# Designing an antibody Fv against an Actinomycetes phosphopantetheine-containing protein

Target, a phosphopantetheine-containing protein from Actinomycetes (possibly a single domain): MAVYEGAVAQVWADVIGVDVSEVDTVTSFFDVGGNSFLLIKLVDELNSVLGIETDIVALLEYSTIEEFVAHCNSRLDRAESEPA

Starting Fv: VH: QVQLVQSGAEVKKPGSSVKVSCKASGGTFSNDLVSWVRQAPGQGLEWMGWILPHSGKTNYAQKFQGRVIITADESSNTAYMELNSLKSEDTAVYYCAKNTLLTETYDDDNGPLGLDIWGQGTMVTVSS VL: DIVLTQTPLSLPVSLGDQASISCRSSQSLVNRYGITLLHWYLQKPGQSPKLLIYKVSDRASGVPDRFSGSGSGTDFTLKISRVEAEDLGVYFCSQEPAAFQYTFGAGTKLELK

Co-folded model of the target and the binder:
């Protein structure tokens, strides 16, 4: 299923403990008070709530919501479009 | 168990650059994150930055932004830290250190969340 | 940036003494899950730092139970119930301002009287 920024933003907001209206999709997780424990919780919640298969490495590499969502959807497009 | 082995001591002149290497043995850098931390003689510890060797993504402490370049060669299990425009106050022992990243994040009680594996340190002396 | 202030900077002891080292954060480290990423490292003379305590009170592998960590919010303490010769060195507290980024206290040197 496609991954949406609004859904990811809600999970981020819940993990960090802020209102979703305070979440900026182009700001890095590292710039909004995210630490290694919260990053672990974020991966767990993204996987359980949104049914995606992500890990700490992906969140470190794609550390904004915009980047992360684009990455996830790129993976889905690639998985559905097997190369010849 | 993974061990981090660093390159040998260096003596440098002000204005030059140094590049310190850090090689992992007993494992690979896959799913690893490598940090560099320095310690001036008789002083505390300063975190300089990290690299994710898998992708080459880096994050630098603001103090070192623009002067530090951290790289990695995943195929040789080696990370590097280059510090440019050296000054006498850059005289320090430079450590590489790592976290073991958890690939399964459902159990918050597994493993330490600090820097749990450290290299032996590399003394860099900057003097005229 | 969050500043960690350690006291004392030097702690002279006799072997067998109880020792207590303080780390104070310039900002609260508590999060909504009650977890605080405040860590302690021991650097023995001539050695690299080694992780001693993580998450305020959890002992790293192989660390004897004479070491205990406590605290919350801005005030944290490392205690050694009976100092042994191998405990001598410099103790650093650290915290994570962002994931896998670190700031360190200036260190507390535990040394013989």
């Amino acid at each position: 299923m496609a991954v949406y920024e609004g859904a990811v933003a809600q999970v981020w907001a819940d993990v960090i403990g802020v209102d979703v209206s305070e979440v900026d999709t182009v700001t890095s997780f590292f710039d909004v008070g995210g630490n290694s424990f919260l990053l672990i919780k974020l991966v767990d919640e993204l996987n359980s709530v949104l049914g995606i298969e992500t890990d700490i490495v992906a969140l470190l590499e794609y550390s904004t919501i915009e980047e992360f969502v684009a990455h996830c959807n790129s993976r889905l497009d690639r998985a559905e479009s097997e190369p010849a | 168990q993974v061990q981090l082995v660093q390159s040998g001591a260096e003596v440098k002149k002000p204005g030059s650059s140094v590049k310190v290497s850090c090689k992992a043995s007993g494992g690979t850098f896959s799913n690893d994150l490598v940090s560099w931390v320095r310690q001036a003689p008789g002083q505390g510890l300063e975190w300089m930055g990290w690299i994710l060797p898998h992708s080459g993504k880096t994050n630098y402490a603001q103090k070192f932004q623009g002067r530090v370049i951290i790289t990695a060669d995943e195929s040789s299990n080696t990370a590097y830290m280059e510090l440019n425009s050296l000054k006498s106050e850059d005289t320090a022992v430079y450590y590489c250190a790592k976290n073991t990243l958890l690939t399964e994040t459902y159990d918050d009680d597994n493993g330490p969340l600090g820097l749990d594996i450290w290299g032996q340190g590399t003394m860099v002396t900057v003097s005229s | 940036d969050i500043v960690l202030t350690q006291t004392p900077l030097s702690l002279p002891v006799s072997l067998g003494d109880q020792a207590s080292i303080s780390c104070r954060s310039s900002q609260s480290l508590v999060n909504r899950y009650g977890i605080t990423l405040l860590h302690w490292y021991l650097q023995k003379p001539g050695q690299s730092p080694k992780l001693l305590i993580y998450k305020v009170s959890d002992r790293a592998s192989g660390v004897p139970d004479r070491f205990s960590g406590s605290g919350s919010g801005t005030d944290f303490t490392l205690k050694i119930s009976r100092v042994e010769a191998e405990d001598l060195g410099v103790y650093f507290c650290s915290q994570e301002p962002a994931a896998f980024q670190y700031t360190f206290g200036a260190g507390t040197k535990l040394e013989l009287k």

The site was largely helical, with exposed hydrophobic target residues (F30, F37, I56, V57, L60) around a polar stretch at G34–S36. Initially, the heavy chain mainly covered target I56–E61, while the light chain covered target G34–L39 and reached D14–G17. Binder residues are marked heavy or light and numbered sequentially along each chain.

All structures and binding changes were computed, and none was checked by experiment. Each variant was compared with the template, the best design up to that point.

## 1. CDR-H3

The heavy L102R swap had no expected effect on affinity, and the template was kept. Leucine and arginine both only grazed target I56, suggesting that the position contributed little at this stage. Elsewhere, heavy P112 gained contact with target I40, while heavy D108 lost its salt bridge to target K41.

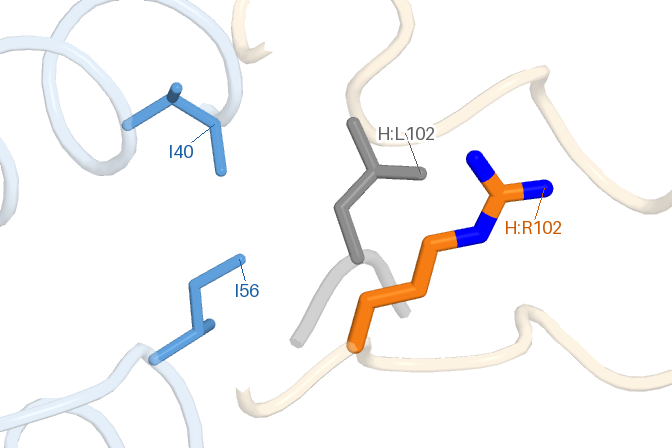
Heavy L102R near target I40 and I56, with the old side chain gray, the new one orange and target residues blue. In every panel, a dashed line is a polar contact in that particular model; the text counts only contacts that most of the models share.

## 2. CDR-H3, CDR-L1 and CDR-L3

When heavy P112I, light N31D and light A98G were introduced, predicted binding improved, and this variant became the template. Heavy P112 had made no steady contact, whereas isoleucine lay against target I40 and I56. Light D31 stayed at the fringe of target N35, F37 and L38, and light G98 gave up alanine's contact with target F30. Covering more hydrophobic surface plausibly helped, though the swaps were not tested separately.

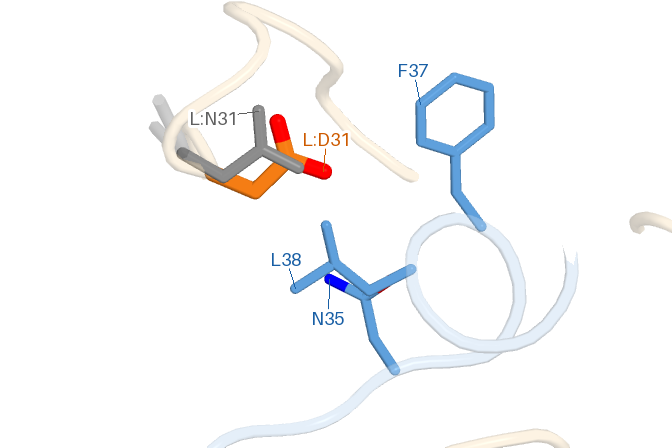
Light N31D near target N35, F37 and L38.

## 3. CDR-L1 and CDR-L3

The predicted consequence of light D31R, R32N and F100I was weakened binding, so the template stood. Light N32 hydrogen-bonded to the backbone of target I16, replacing arginine's bonds to D14 and V15. Light I100 kept target S36 and L60 but lost I56, and light R31 only brushed target N35. Shorter reach at light 32 or 100 may have been responsible.

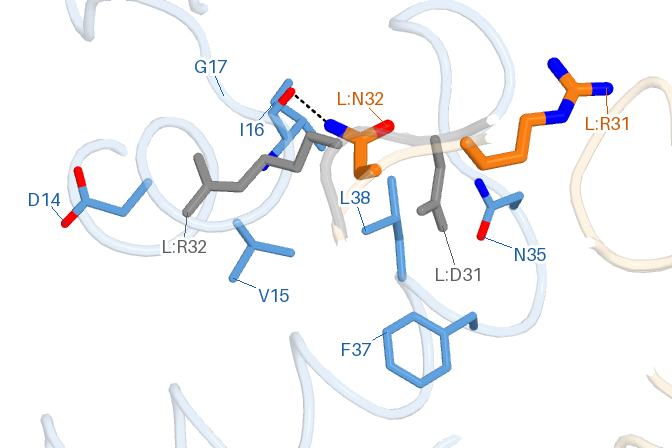
Light R32N and D31R with target D14–G17, N35, F37 and L38.

## 4. CDR-L1

The light R32Q and I35V swaps boosted predicted affinity and were carried forward. Glutamine preserved arginine's hydrogen bonds to the backbone of target D14 and V15, which need a donor but no charge. Valine still rested on target F37. These unchanged contacts did not explain the gain, although heavy L101 now reached target L60, heavy L113 reached target I40, and light D31 settled against target L38.

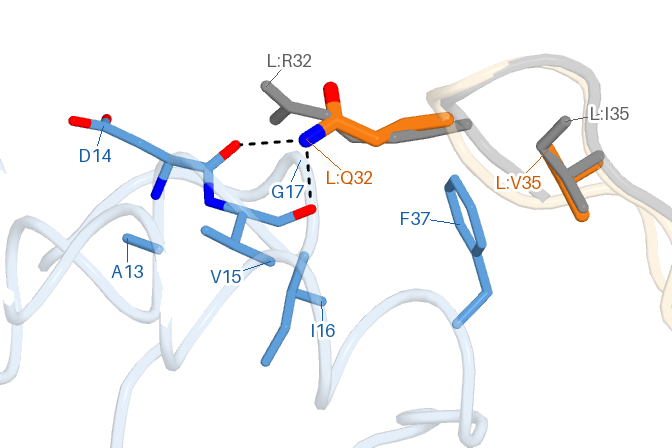
Light R32Q and I35V with target A13–G17 and F37.

## 5. CDR-H2, CDR-L1 and CDR-L3

The variant with heavy K57Y, light L37T and light A99T showed far poorer predicted binding and was dropped. In the template, heavy K57 hydrogen-bonded to target S63 and the backbone of L60 and E61, light L37 covered target N35–F37, and light A99 sat against target F30. The variant could not be placed reliably on the target, so its contacts were unknown.

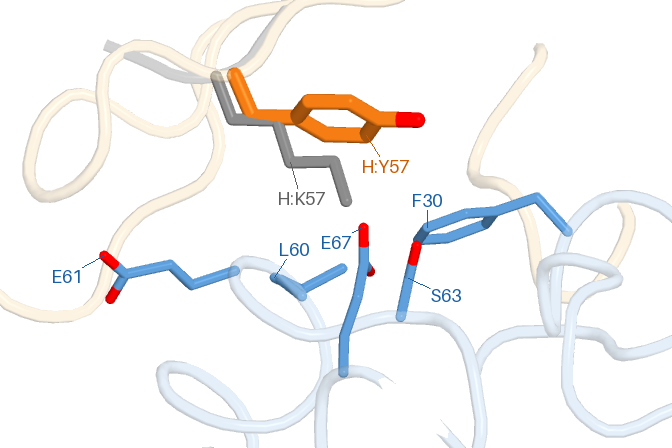
Heavy K57Y, laid onto the template's pose, with target F30, L60, E61 and S63.

## 6. CDR-H3 and CDR-L3

With heavy L101Y and light A99I, the modelled Fv seemed to bind less strongly than the template, which was retained. Heavy Y101 kept target I56 but lost V57 and L60. Light I99 reached target F29 but lacked alanine's backbone hydrogen bond to target G34. The binder shifted, perhaps because the larger side chains did not fit the earlier arrangement.

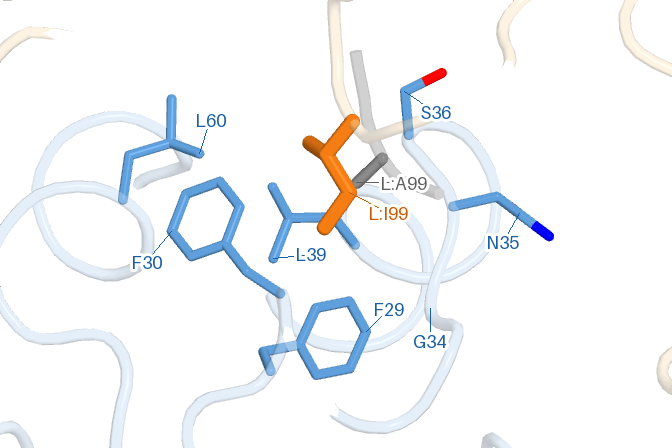
Light A99I with target F29, F30 and G34–S36.

## 7. CDR-H1, CDR-H3 and CDR-L1

The predicted effect of heavy L33E, heavy D109E and light V35S was strongly detrimental, and none was kept. Heavy E33 lost leucine's contact with target L60, and heavy E109 lost a marginal one with target I40. Light S35 still met target F37. Placing charged or polar groups beside hydrophobic surface was a likely cost, and neighbouring heavy residues also let go of target V57.

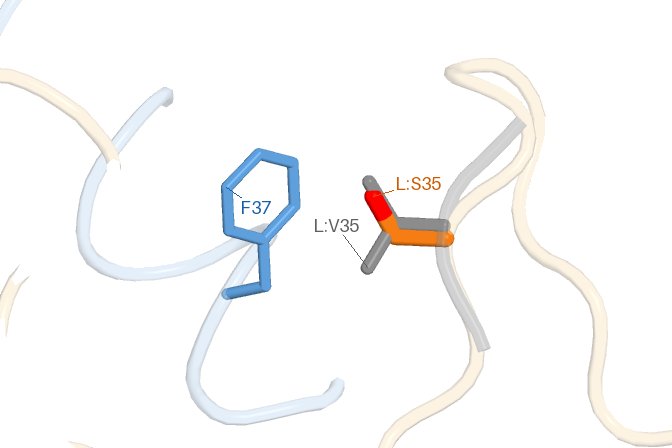
Light V35S beside target F37.

## 8. CDR-H3

When heavy N110E was introduced, predicted binding stayed about the same, and the template was unchanged. Neither side chain made steady contact with the target, which probably let the position tolerate a charge. Elsewhere, gains such as heavy Y106 on target I40 came with the loss of heavy W50 on target L60.

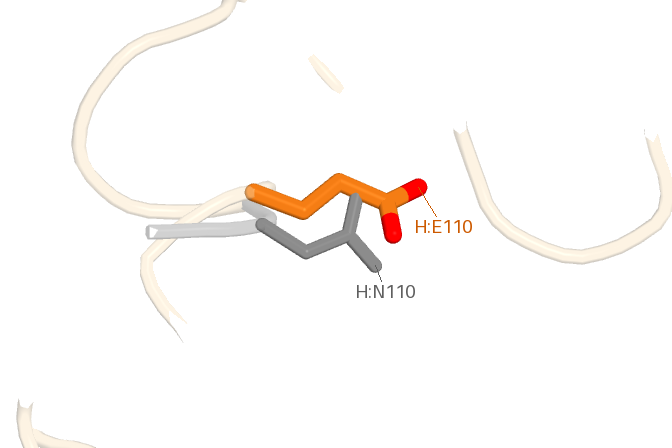
Heavy N110E, with no target residue close enough to draw.

## 9. CDR-L1

The computed consequence of light L37H was greatly weakened binding, so leucine stayed. It had lain across target N35, S36 and F37, where a loop enters a helix, whereas histidine held only F37. Heavy-chain contacts with target I40, V57 and L60 were lost too. The rigid, more polar ring probably matched this surface less well.

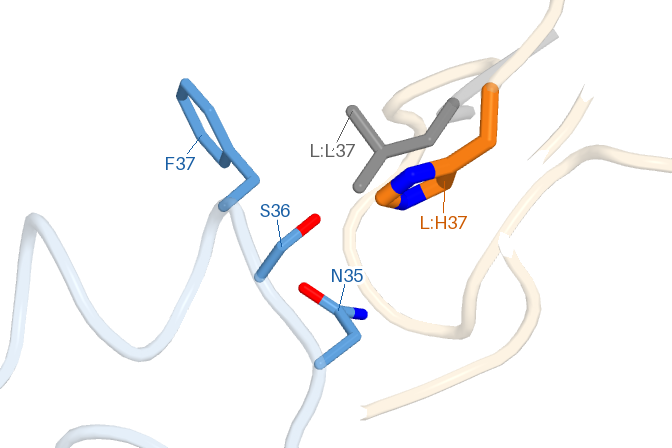
Light L37H with target N35, S36 and F37.

## 10. CDR-L3

The light E96D swap boosted predicted affinity and entered the template. Glutamate had hydrogen-bonded to target S36, which the shorter aspartate hardly reached. Light K55, in CDR-L2, gained contact with target F37 as light L37 lost it. The contacts did not clearly explain the improvement; possibly holding a carboxylate so close to the target cost more than the bond repaid.

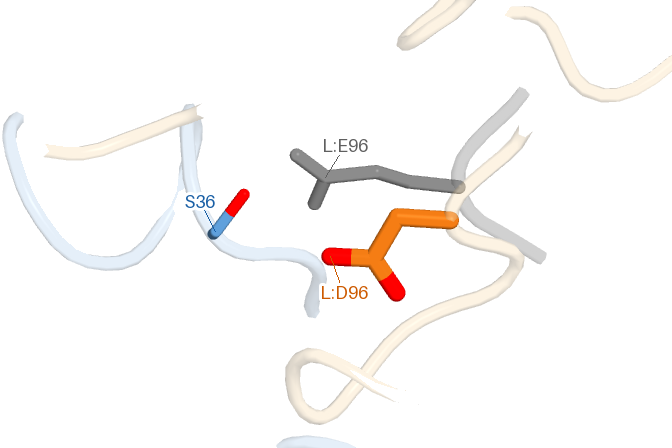
Light E96D beside target S36.

## 11. CDR-H3 and CDR-L1

The variant with heavy I112P and light Q32R, both reversions, showed poorer predicted binding and was set aside. Proline lost isoleucine's contacts with target I40 and I56. Arginine bonded to the backbone of target D14 but, unlike glutamine, not V15. The result was consistent with variant 2, where filling this hydrophobic patch accompanied a gain.

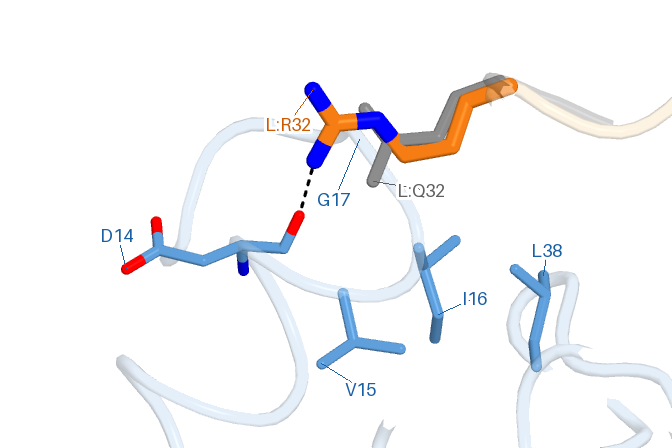
Light Q32R with target D14–G17 and L38.

## 12. CDR-H3 and CDR-L3

With heavy L101I, heavy Y106D and light A99V, the modelled Fv appeared to bind far less strongly than the template, which was kept. Heavy I101 left target I56, V57 and L60 for I40, and heavy D106 lost tyrosine's hold on target I40 and I56. Light V99 added target N35 and S36 to F30, and the binder shifted. Lost hydrophobic packing by CDR-H3 probably contributed.

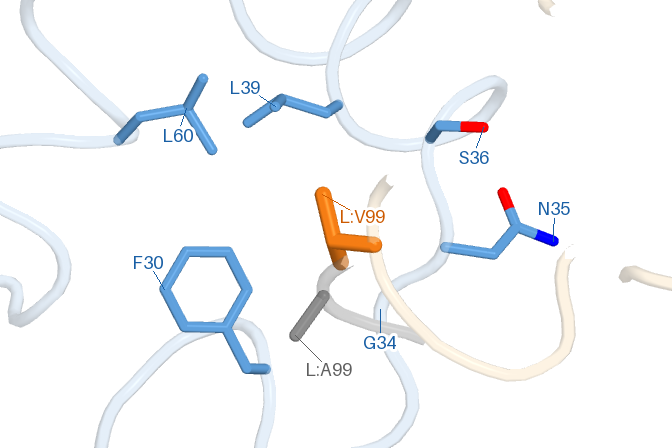
Light A99V with target F30, G34–S36, L39 and L60.

## 13. CDR-L1

The expected effect of light L37T on affinity was detrimental, and it was not adopted. Leucine had pressed against target N35 and S36, while threonine only skimmed S36 and F37. Heavy-chain contacts with target V57 also fell away. Together with variant 9, this suggested that the position needed leucine's length and nonpolar surface.

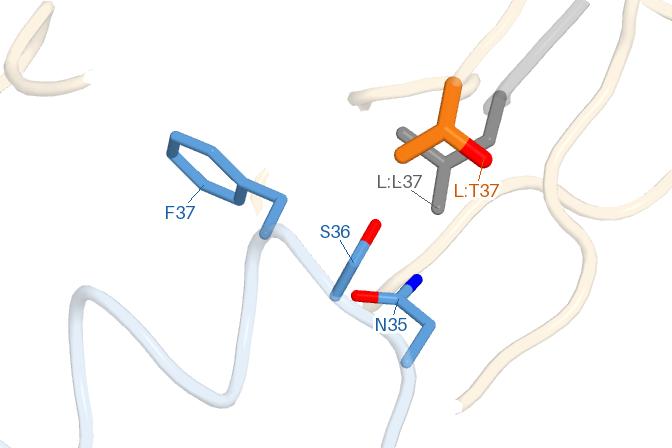
Light L37T with target N35, S36 and F37.

## 14. CDR-H2, CDR-H3 and CDR-L1

When heavy H54V, heavy L102Y and light Q32R were introduced, predicted binding stayed about the same, so the template remained. Heavy V54 loosened histidine's contact with target V57, heavy Y102 lost target D55 and V57, and light R32 again lacked the bond to target V15. These contacts appeared dispensable, which pointed to heavy I112P as the likelier cause of the loss in variant 11.

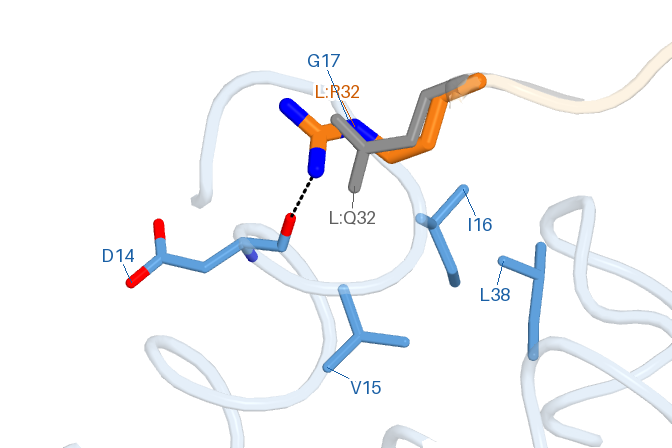
Light Q32R near target D14–G17 and L38.

## 15. CDR-H3 and CDR-L3

The predicted consequence of heavy L102F and light A99V was weakened binding, and both were dropped. Heavy F102 exchanged target D55 for I56 and L60 while keeping V57. Light V99 spread from target F30 onto F29, N35 and S36. However, heavy I112 lost target I56 and light F100 lost target L39, so the added bulk may have displaced better-fitting neighbours.

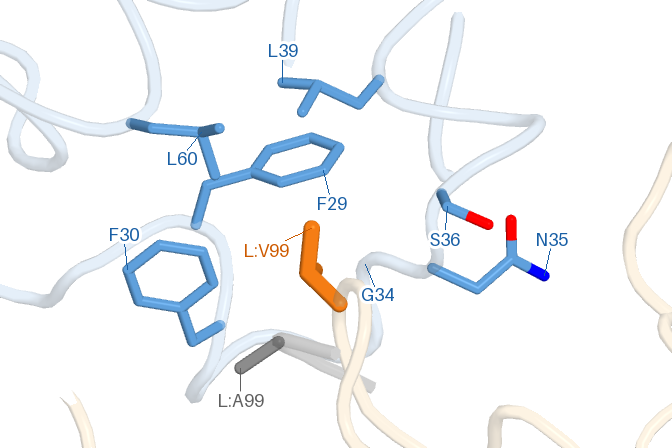
Light A99V with target F29, F30, G34–S36 and L39.

## 16. CDR-L3

The light F100V swap severely compromised predicted affinity, so phenylalanine was retained. Its ring had spanned target S36, L39 and L60, whereas valine scarcely reached S36 and L60. Heavy-chain contacts with target V57 and S36 were lost as well. The small side chain probably left a gap between the two helical parts of the site.

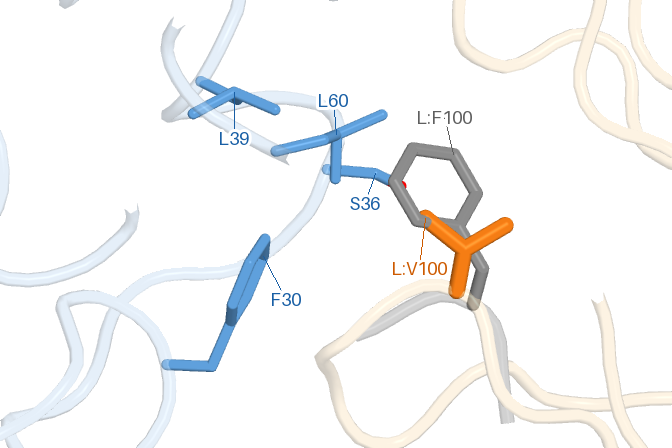
Light F100V with target F30, S36, L39 and L60.

## 17. CDR-H3 and CDR-L1

The variant with heavy L101I and light V35I showed poorer predicted binding and was not kept. Heavy I101 held target I56 but lost V57 and L60, while light I35 met target F37 as valine had. As in variant 12, branching nearer the backbone seemed to prevent leucine's fit, though light V35I may also have contributed.

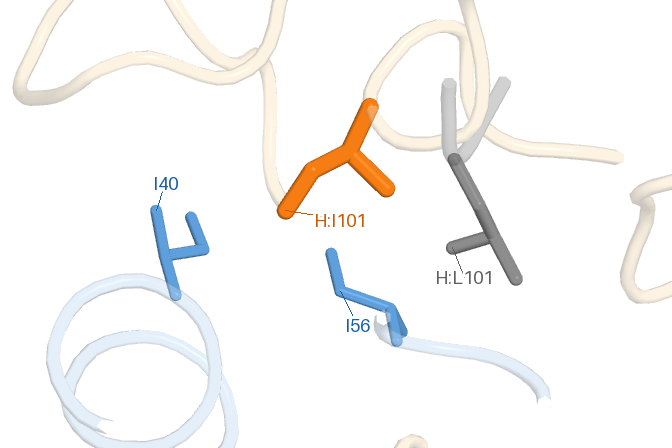
Heavy L101I with target I40 and I56, the old binder laid onto the new pose.

## 18. CDR-H2 and CDR-H3

With heavy L52E and Y106R, the modelled Fv seemed to bind far less strongly than the template, which stood. Heavy E52 kept target V57 but lost L60 and E61, possibly repelled by the latter's negative charge. Heavy R106 lost tyrosine's contacts with target I40 and I56, and heavy K57 lost its bonds to the target backbone. Both swaps put charges where hydrophobic packing had been, a likely penalty.

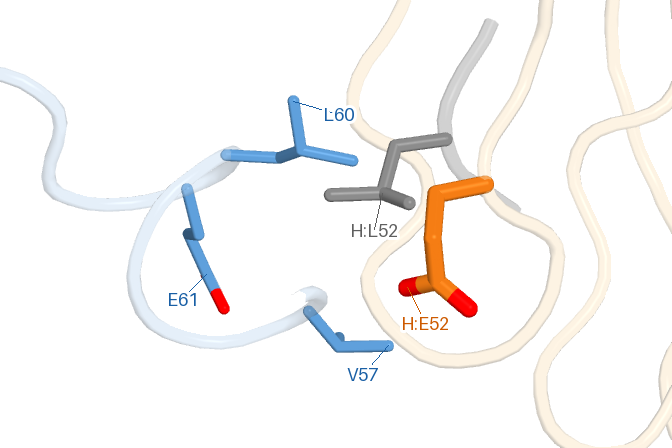
Heavy L52E with target V57, L60 and E61.

## The final design

The best design was variant 10, predicted to bind far better than the starting Fv. It carried heavy P112I and light N31D, R32Q, I35V, E96D and A98G, and its interface was modelled with confidence.

Final Fv: VH: QVQLVQSGAEVKKPGSSVKVSCKASGGTFSNDLVSWVRQAPGQGLEWMGWILPHSGKTNYAQKFQGRVIITADESSNTAYMELNSLKSEDTAVYYCAKNTLLTETYDDDNGILGLDIWGQGTMVTVSS VL: DIVLTQTPLSLPVSLGDQASISCRSSQSLVDQYGVTLLHWYLQKPGQSPKLLIYKVSDRASGVPDRFSGSGSGTDFTLKISRVEAEDLGVYFCSQDPGAFQYTFGAGTKLELK

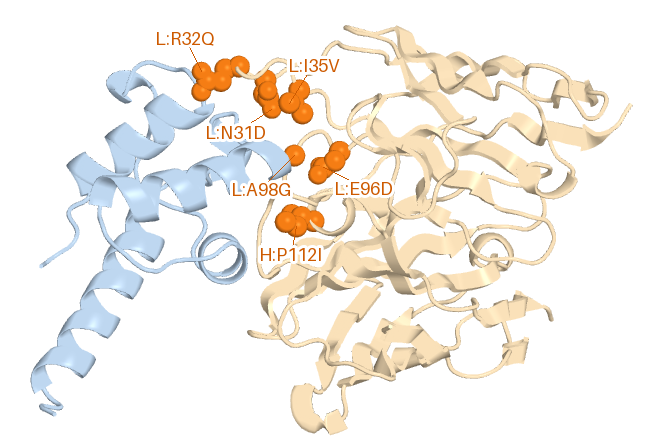
The final complex, with the target pale blue, the binder pale orange and side chains that differ from the start as orange spheres.

## What this target wanted from a binder

The predictions favored closely fitted hydrophobic side chains at the centre. Single swaps gave the clearest evidence, supporting a large aromatic at light 100 against target S36, L39 and L60, and leucine at light 37 over target N35 and S36. Combined swaps suggested leucines at heavy 52 and 101 around target V57 and L60, heavy Y106 and I112 over target I40 and I56, and a small alanine at light 99 beside target F30.

Around this core, the favored design used heavy K57 and light Q32 to hydrogen-bond to the target backbone, and light Y33 and V35 to cover target F37. Aspartate was preferred to glutamate at light 96, despite a lost hydrogen bond.

The predictions argued against charges at heavy 33, 52 and 106, extra bulk at light 99, polar replacements at light 37 and smaller side chains at light 100. Heavy 54, 102 and 110 tolerated some swaps without an expected gain.